Nanobody mutations against a YCII-related domain-containing protein

The target was a YCII-related domain-containing protein from Hyphomicrobiales.

Target sequence: MAGNDGPRETTAPTIFHCRLIPPRPDFAFTLTEEERELMGRHADYLRGKLAEGTMILAGPVADPAGPWGLLILRVGSEAEARAVTDGDPVSNSGRGFRYEILPLISAIL

Starting nanobody, numbered sequentially rather than by an antibody scheme: EVQLVESGGGLVQAGGSLRLSCVASGIDLRSRHLAWYRQPPGNERDWVATIIYDMTKYADSVKGRFTVSRDNAKNTLYLQMNSLEPEDTATYYCWDYRDQIWGQGTLVTVSS

Predicted structure:
């Protein structure tokens, strides 16, 4: 009914695929003590996001070219997804981690 | 309640072999990201070997001499150490990435 008289947020994505790219392909295998400690803080950050309901799941993907981190976020915008990934200790480490963020067109949950 | 317990350390002469074990209780080691680290006397802890699923990687200093493996039936991680050198003297620790758990360590001493 009345197509334009209400809120217009119906096309905004709420589920985001986030790919955490480590600084090297064998990163997960070859953690130094400092990197291991950083990954501990990263894990704690993600557990917090899971508890808040901001993150649906996270896990390392067993890619033959080198493991990388998958996060699936439920947030209100791409800007909000970027704020979550920017808050990750790995993003602030200066070690060359990078996040790629893409919205899901649709989701089956 | 979740514990990792290393064993198998001891005194061995250079050129010898040892097999370390890391037995888990309270968690299931199947398909876990697990690693061995070692701490030489008076030094920082160094990475030794990692296993994720069936994928393994080794520090250059132990490659070709050490083998990491997992026995799911015994819930145990192993480190087979061959051609031991005095520089391999250290306390060896197993580590579980998911739960951030260390064992208490097992001392390996390699005499010249």
């Amino acid at each position: 009914m009345a197509g334009n008289d209400g809120p217009r947020e119906t096309t905004a994505p709420t589920i985001f695929h986030c790919r955490l790219i480590p600084p090297r392909p064998d990163f997960a295998f070859t953690l130094t003590e400092e990197e291991r400690e950083l990954m501990g803080r990263h894990a704690d950050y993600l557990r917090g996001k899971l508890a808040e309901g901001t993150m649906i799941l996270a896990g390392p993907v067993a890619d033959p070219a080198g493991p990388w981190g998958l996060l699936i976020l439920r947030v209100g915008s791409e800007a909000e997804a970027r704020a979550v990934t920017d808050g990750d200790p790995v993003s602030n480490s200066g070690r060359g981690f990078r996040y790629e963020i893409l919205p899901l067109i649709s989701a089956i949950l | 309640e979740v514990q990792l317990v290393e064993s198998g350390g001891g005194l061995v002469q250079a050129g010898g072999s040892l097999r370390l074990s890391c037995v888990a209780s309270g968690i299931d080691l199947r398909s876990r990201h697990l690693a061995w680290y070692r701490q030489p006397p008076g030094n920082e802890r160094d990475w030794v070997a990692t296993i994720i699923y069936d994928m393994t990687k080794y520090a250059d200093s132990v490659k070709g001499r050490f083998t990491v493996s997992r026995d799911n039936a015994k819930n145990t991680l192993y480190l087979q150490m061959n051609s031991l050198e005095p520089e391999d003297t250290a306390t060896y620790y197993c580590w579980d990435y998911r739960d951030q758990i260390w064992g208490q360590g097992t001392l390996v001493t390699v005499s010249s």

All structures and effects on binding described here were computed, and none was tested by experiment.

The binder bearing Gln100 to Asn was predicted to perform like the parent sequence, here the starting nanobody. In CDR3, Gln100 had only grazed the target's Arg36 and Gly40, and the shorter Asn kept no consistent contact. There was apparently little to lose, and Gln stayed.

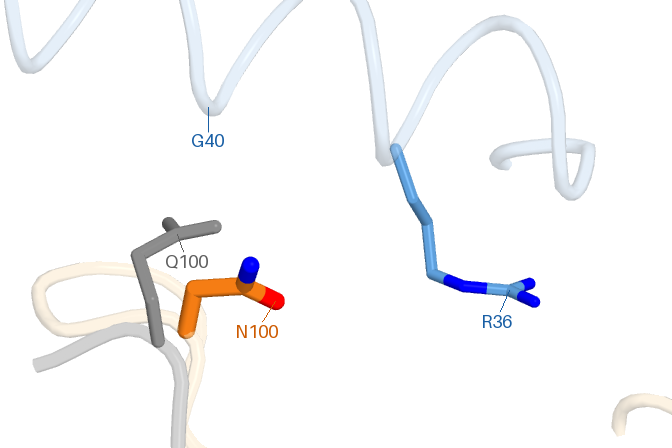
Gln100 to Asn near the target's Arg36 and Gly40, with the old side chain in gray, the new one in orange and target residues in blue. The close-ups each come from a single predicted structure, whose polar contacts are dashed; the discussion ignores those that don't recur across predictions.

With Ile52 changed to Leu, the nanobody was expected to be an equivalent binder. This CDR2 isoleucine lay against the target's Ala28 and Phe29, while Leu reached only Phe29. Losing Ala28 had no evident cost in this setting, but the mutation offered no gain and was not kept.

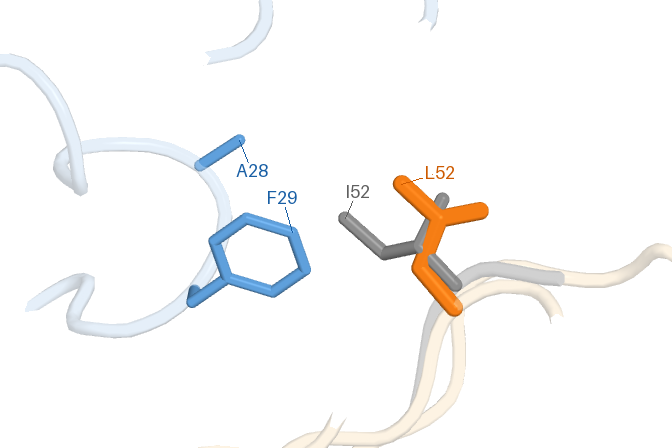
Ile52 to Leu beside the target's Ala28 and Phe29.

When His33 was changed to Glu, binding was predicted to be poorer. The CDR1 histidine had rested on the target's Ala28 and hydrogen bonded to its backbone, whereas the mutant could not be placed reliably on the target. A carboxylate probably suited this spot badly, since it offers no ring surface and cannot donate a hydrogen bond to a backbone carbonyl.

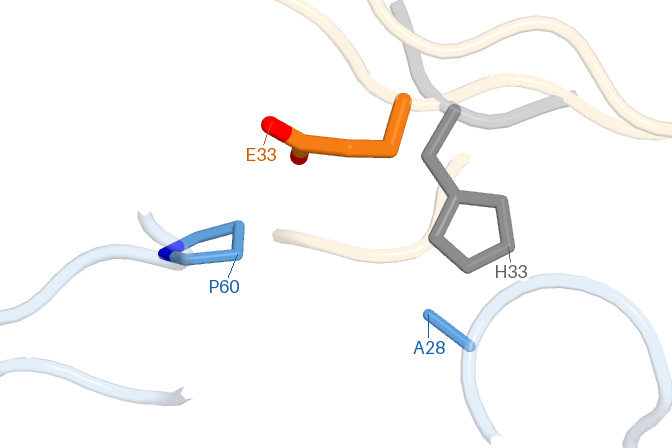
His33 to Glu with the target's Ala28 and Pro60.

Thr56 to Pro rendered the binder less potent in the prediction. Thr56 had made only glancing contact with the target's Phe29, yet the mutant had no dependable binding mode. Proline removes a backbone NH and restricts the chain, so it may have distorted CDR2 and displaced the neighbors that met Phe29.

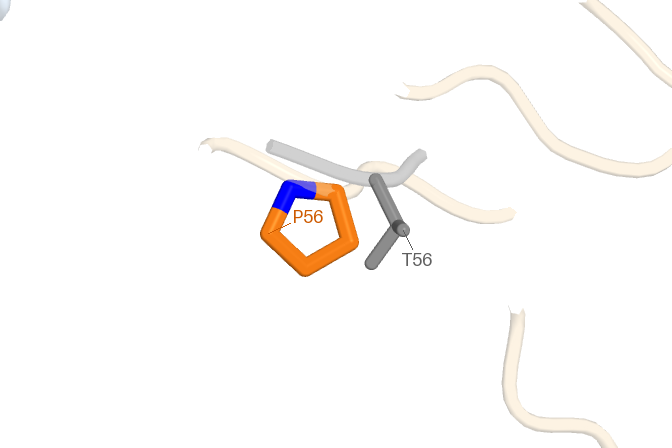
Thr56 to Pro, with no target residue close enough to be drawn.

The mutant carrying Thr50 to Ile underperformed the parent sequence in the modeling. Thr50, in CDR2, both touched the target's Phe29 and hydrogen bonded to its backbone. Ile is also branched but is larger and has no hydroxyl, which may be why no convincing complex emerged.

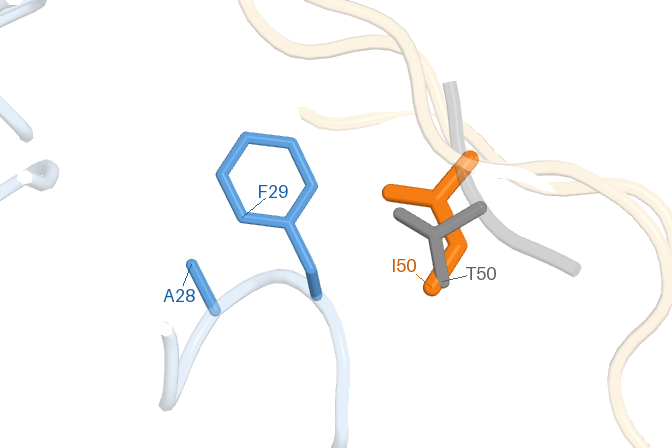
Thr50 to Ile next to the target's Ala28 and Phe29.

With Lys57 replaced by Met, the nanobody was predicted to be an inferior binder. Lys57 of CDR2 had lain along the target's Phe29, and the mutant's placement was uncertain. Met preserves a long, flexible chain, so the missing positive charge was a plausible cause, although Lys had shown no salt bridge. The starting nanobody remained the parent sequence.

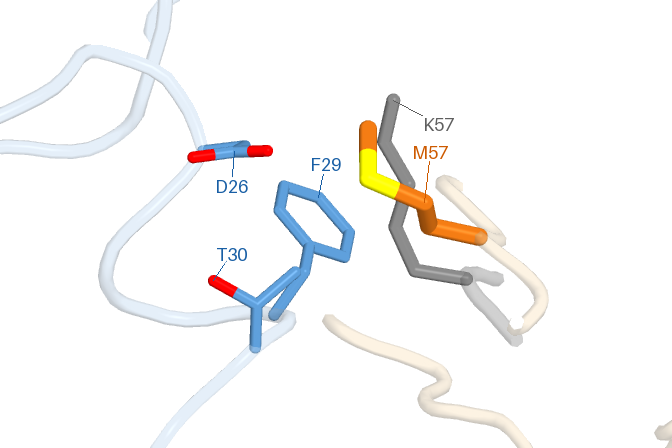
Lys57 to Met with the target's Asp26, Phe29 and Thr30.

If His33 was changed to Trp, binding was likely to be better, according to the model. Trp preserved the hydrogen bond to the backbone of the target's Ala28 and the contact with that residue, and its larger ring also reached Leu31 and Pro60. Elsewhere, the binder's Arg45 and Asp99 gained salt bridges to the target's Glu33 and Arg47, respectively, and the binder's Gln100 settled against the target's Ala43. The indole seemed to fill a nonpolar patch while still supplying a hydrogen bond donor. This mutant became the parent sequence.

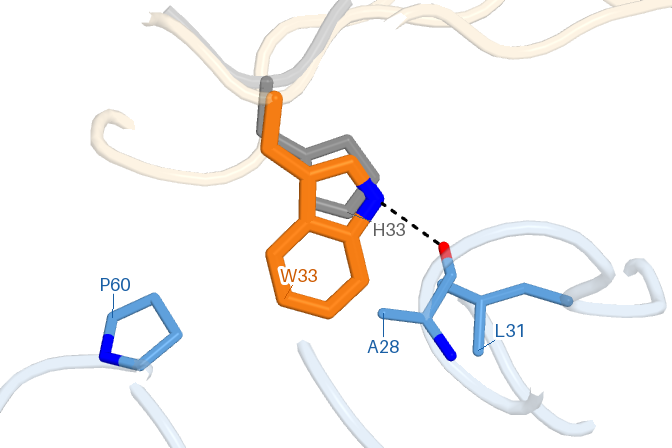
His33 to Trp among the target's Ala28, Leu31 and Pro60.

Ile52 to Leu, now alongside Trp33, made the binder less potent by prediction. Leu gave up the target's Ala28 and Phe29 and merely brushed Pro67. The binder's Trp33 also lost the target's Leu31, and the bridge from binder Asp99 to target Arg47 disappeared. A swap tolerated beside His33 thus carried a cost beside Trp33, perhaps because the larger ring left less room for a differently branched neighbor.

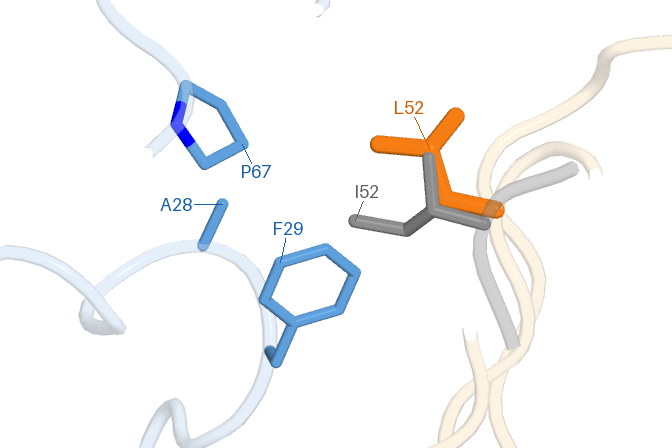
Ile52 to Leu with the target's Ala28, Phe29 and Pro67.

The binder bearing Tyr97 to Arg was predicted to fall far short of the parent sequence. The CDR3 tyrosine had leaned on Met39 in a target helix, and with Arg the model found no trustworthy arrangement. Aromatic rings pair well with methionine, and a flexible, charged side chain was probably a poor substitute for that broad face.

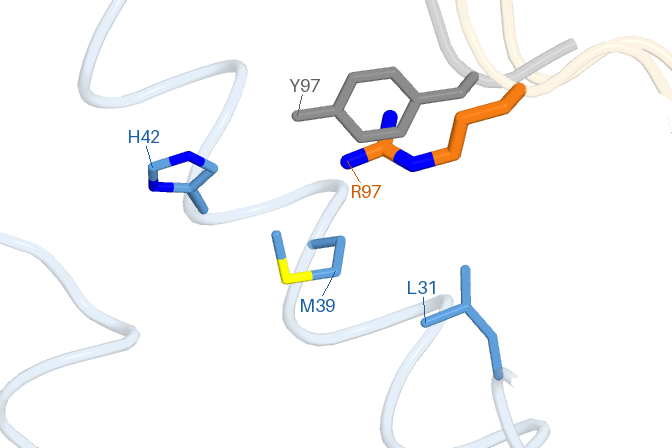
Tyr97 to Arg near the target's Leu31, Met39 and His42.

With Trp in place of Gln100, the nanobody was expected to be a much inferior binder. In this parent sequence Gln100 sat against the target's Gly40 and Ala43, and the mutant yielded no reliable complex. Such small residues let a partner come close to the helix backbone, so a position that had earlier tolerated Asn may have lacked space for an indole.

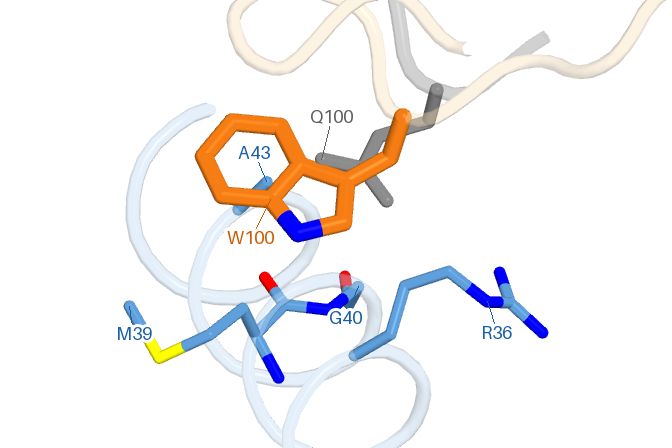
Gln100 to Trp facing the target's Arg36, Met39, Gly40 and Ala43.

When Trp33 was changed to Ile, the computed binding was poorer. Ile retained the target's Pro60 but lost Leu31 and Ala28, including the hydrogen bond. The binder's Arg45 lost its salt bridge to target Glu33, though it also moved away from the like-charged Arg36, and binder Ile52 slipped off target Ala28. New contacts from the binder's Lys57 and Tyr97 to the target's Asp26 and Leu31, respectively, did not compensate. Hydrophobicity alone seemed insufficient at position 33, and Trp stayed.

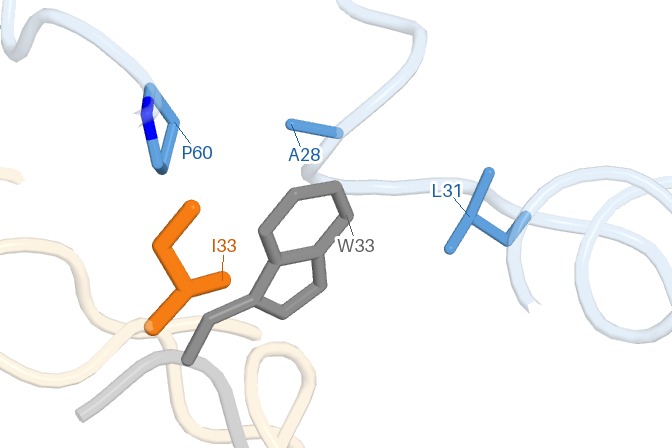
Trp33 to Ile with the target's Ala28, Leu31 and Pro60.

Lys57 to Arg rendered the binder more potent in the prediction. Both side chains lay against the target's Phe29, so the contacts alone did not explain the gain. Arg keeps the positive charge and adds a flat guanidinium group, which may sit more favorably by an aromatic ring. Arg57 joined Trp33 in the parent sequence.

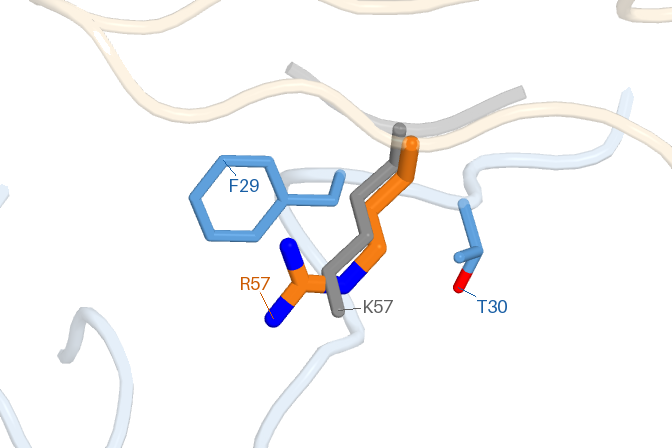
Lys57 to Arg beside the target's Phe29 and Thr30.

The mutant bearing Thr50 to Ile on this background was predicted to underperform the parent sequence by a wide margin. Thr50 still touched the target's Phe29 and bonded to its backbone, and the Ile mutant again could not be positioned with confidence. The earlier gains did not appear to relieve the need for a small hydroxyl side chain here.

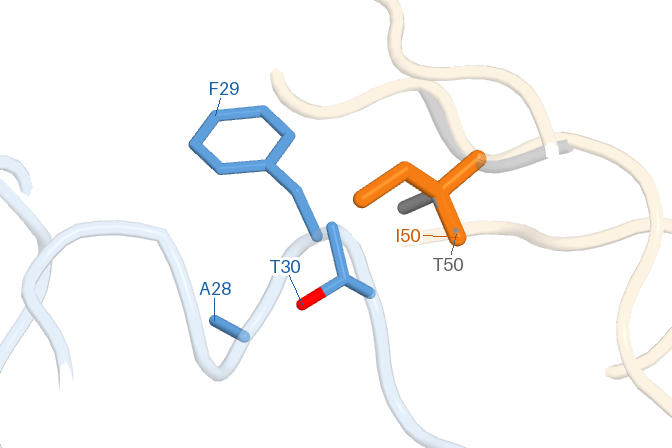
Thr50 to Ile, laid onto the earlier design's pose, with the target's Ala28, Phe29 and Thr30.

With Arg98 changed to Leu, the nanobody was modeled as an inferior binder. This CDR3 position hydrogen bonded to the target's Arg47 through its own backbone, and Leu preserved that bond. However, the binder's Tyr37 lost its hydrogen bond to the backbone of target Leu31, while binder Arg45 and Gln100 lost their packing against target Glu33 and Ala43, respectively. The binder's Met55 gained contact with target Ala62. These scattered changes suggested that the Arg98 side chain helped set how the whole binder sat.

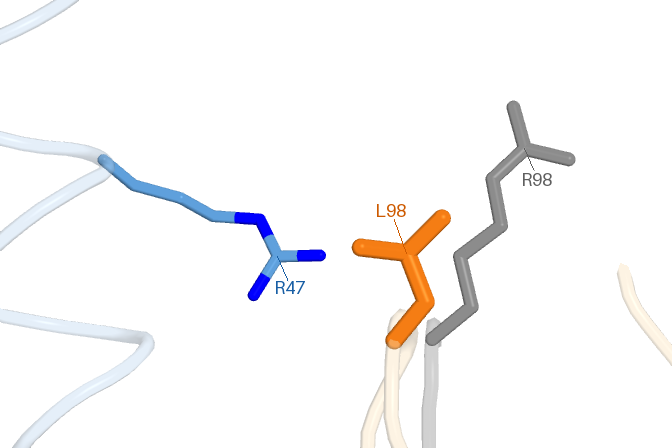
Arg98 to Leu next to the target's Arg47.

If Asp99 was changed to Gly, predicted binding was much poorer. In this parent sequence the CDR3 aspartate made only marginal contact with the target's Arg47, and Gly had no stable contact. So light a touch hardly explained the size of the loss. Removing a negative charge near Arg47 and making the loop more flexible may both have contributed.

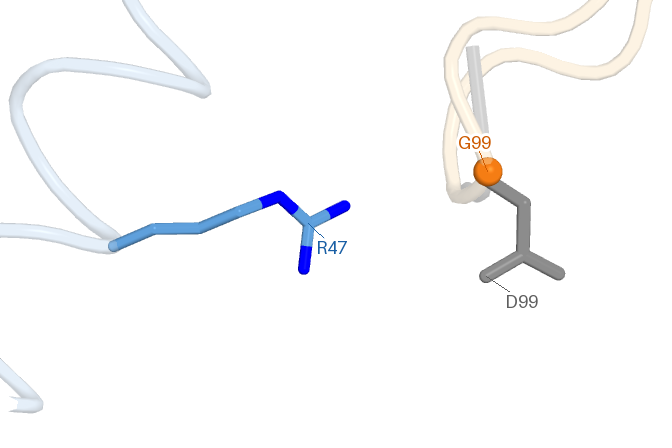
Asp99 to Gly near the target's Arg47.

Arg57 to Glu left the binder less potent in the modeling. Glu still lay against the target's Phe29, so the contacts gave no explanation. Taken with the results for Met, Lys and Arg, the charge reversal pointed to a preference for a positive side chain, possibly because the target's Asp26 was nearby. Arg57 was retained.

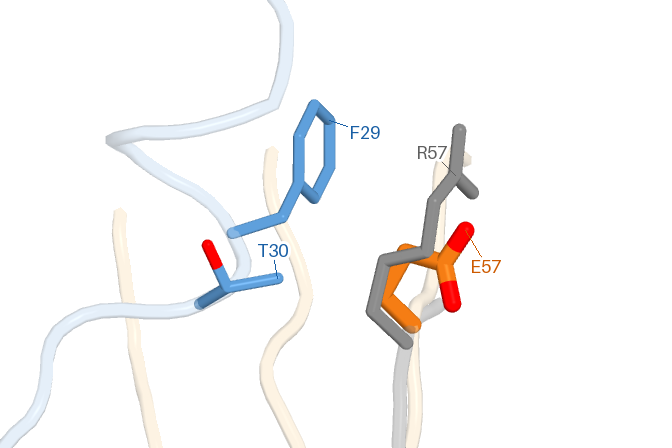
Arg57 to Glu beside the target's Phe29 and Thr30.

The binder bearing Met55 to Gln was predicted to outperform the parent sequence. Gln touched the target's Phe29 from CDR2 just as Met had, leaving the gain unexplained by contacts. An amide of similar length may have suited a partly exposed position better. Gln55 was carried forward with Trp33 and Arg57.

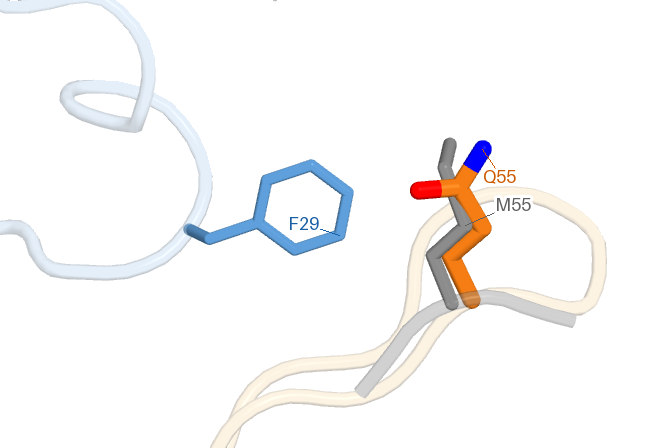
Met55 to Gln against the target's Phe29.

With Tyr97 replaced by Leu, the nanobody was expected to be a far inferior binder. Leu only skimmed the target's Met39, where Tyr had made firm contact, and the salt bridge between binder Asp99 and target Arg47, present in this parent sequence, was lost. Since neither Arg nor Leu could stand in, the reach and flat shape of the ring probably mattered.

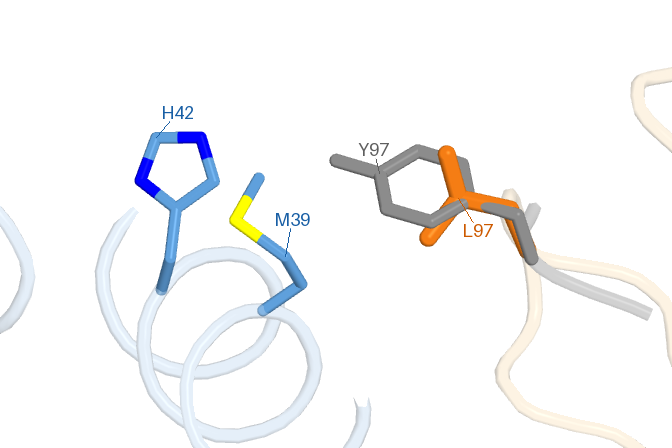
Tyr97 to Leu with the target's Met39 and His42.

When Ile52 was changed to Leu on this background, binding was predicted to be poorer. Leu held on to the target's Phe29 but lost Ala28. The same loss of contact had been harmless with His33, which again suggested that the shape of Ile mattered once Trp33 was present. Ile52 stayed.

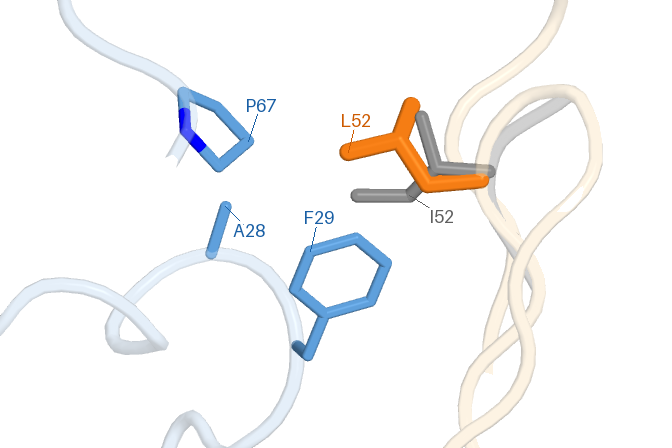
Ile52 to Leu near the target's Ala28, Phe29 and Pro67.

The best design overall combined His33 to Trp, Met55 to Gln and Lys57 to Arg. It was predicted to bind far better than the starting nanobody, although its modeled interface was only moderately certain.

Final sequence: EVQLVESGGGLVQAGGSLRLSCVASGIDLRSRWLAWYRQPPGNERDWVATIIYDQTRYADSVKGRFTVSRDNAKNTLYLQMNSLEPEDTATYYCWDYRDQIWGQGTLVTVSS

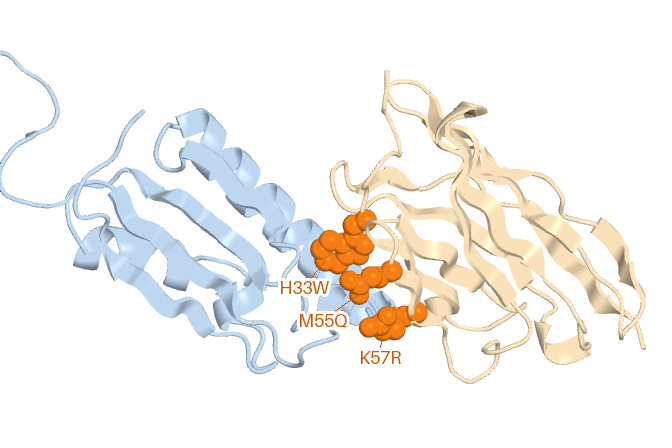
The whole final complex, with the target in pale blue, the binder in pale orange and the side chains that differ from the start as orange spheres.

The predictions favored a binder that enclosed the target's Ala28 to Leu31 stretch and hydrogen bonded to its backbone. On the binder, that meant a large ring with a donor at position 33, a small hydroxyl side chain at 50 and the branching of Ile at 52, with Gln at 55 and a positive residue, preferably Arg, at 57 around the target's Phe29. Along the target's helix from Met39 to Arg47, they favored the aromatic Tyr97, Arg98, the acidic Asp99 and a modest side chain at 100. The binder's framework residues Tyr37, Arg45, Trp47 and Trp102, together with Trp95 in CDR3, covered the target from Phe29 to Arg36, and Tyr53 touched the target's Ala62, but none of these was mutated, so their preferences remained unknown.

The predictions disfavored Glu or Ile at binder position 33, Ile at 50, Leu at 52 alongside Trp33, Pro at 56, Met or Glu at 57, loss of the ring at 97, Leu at 98, Gly at 99 and the bulk of Trp at 100.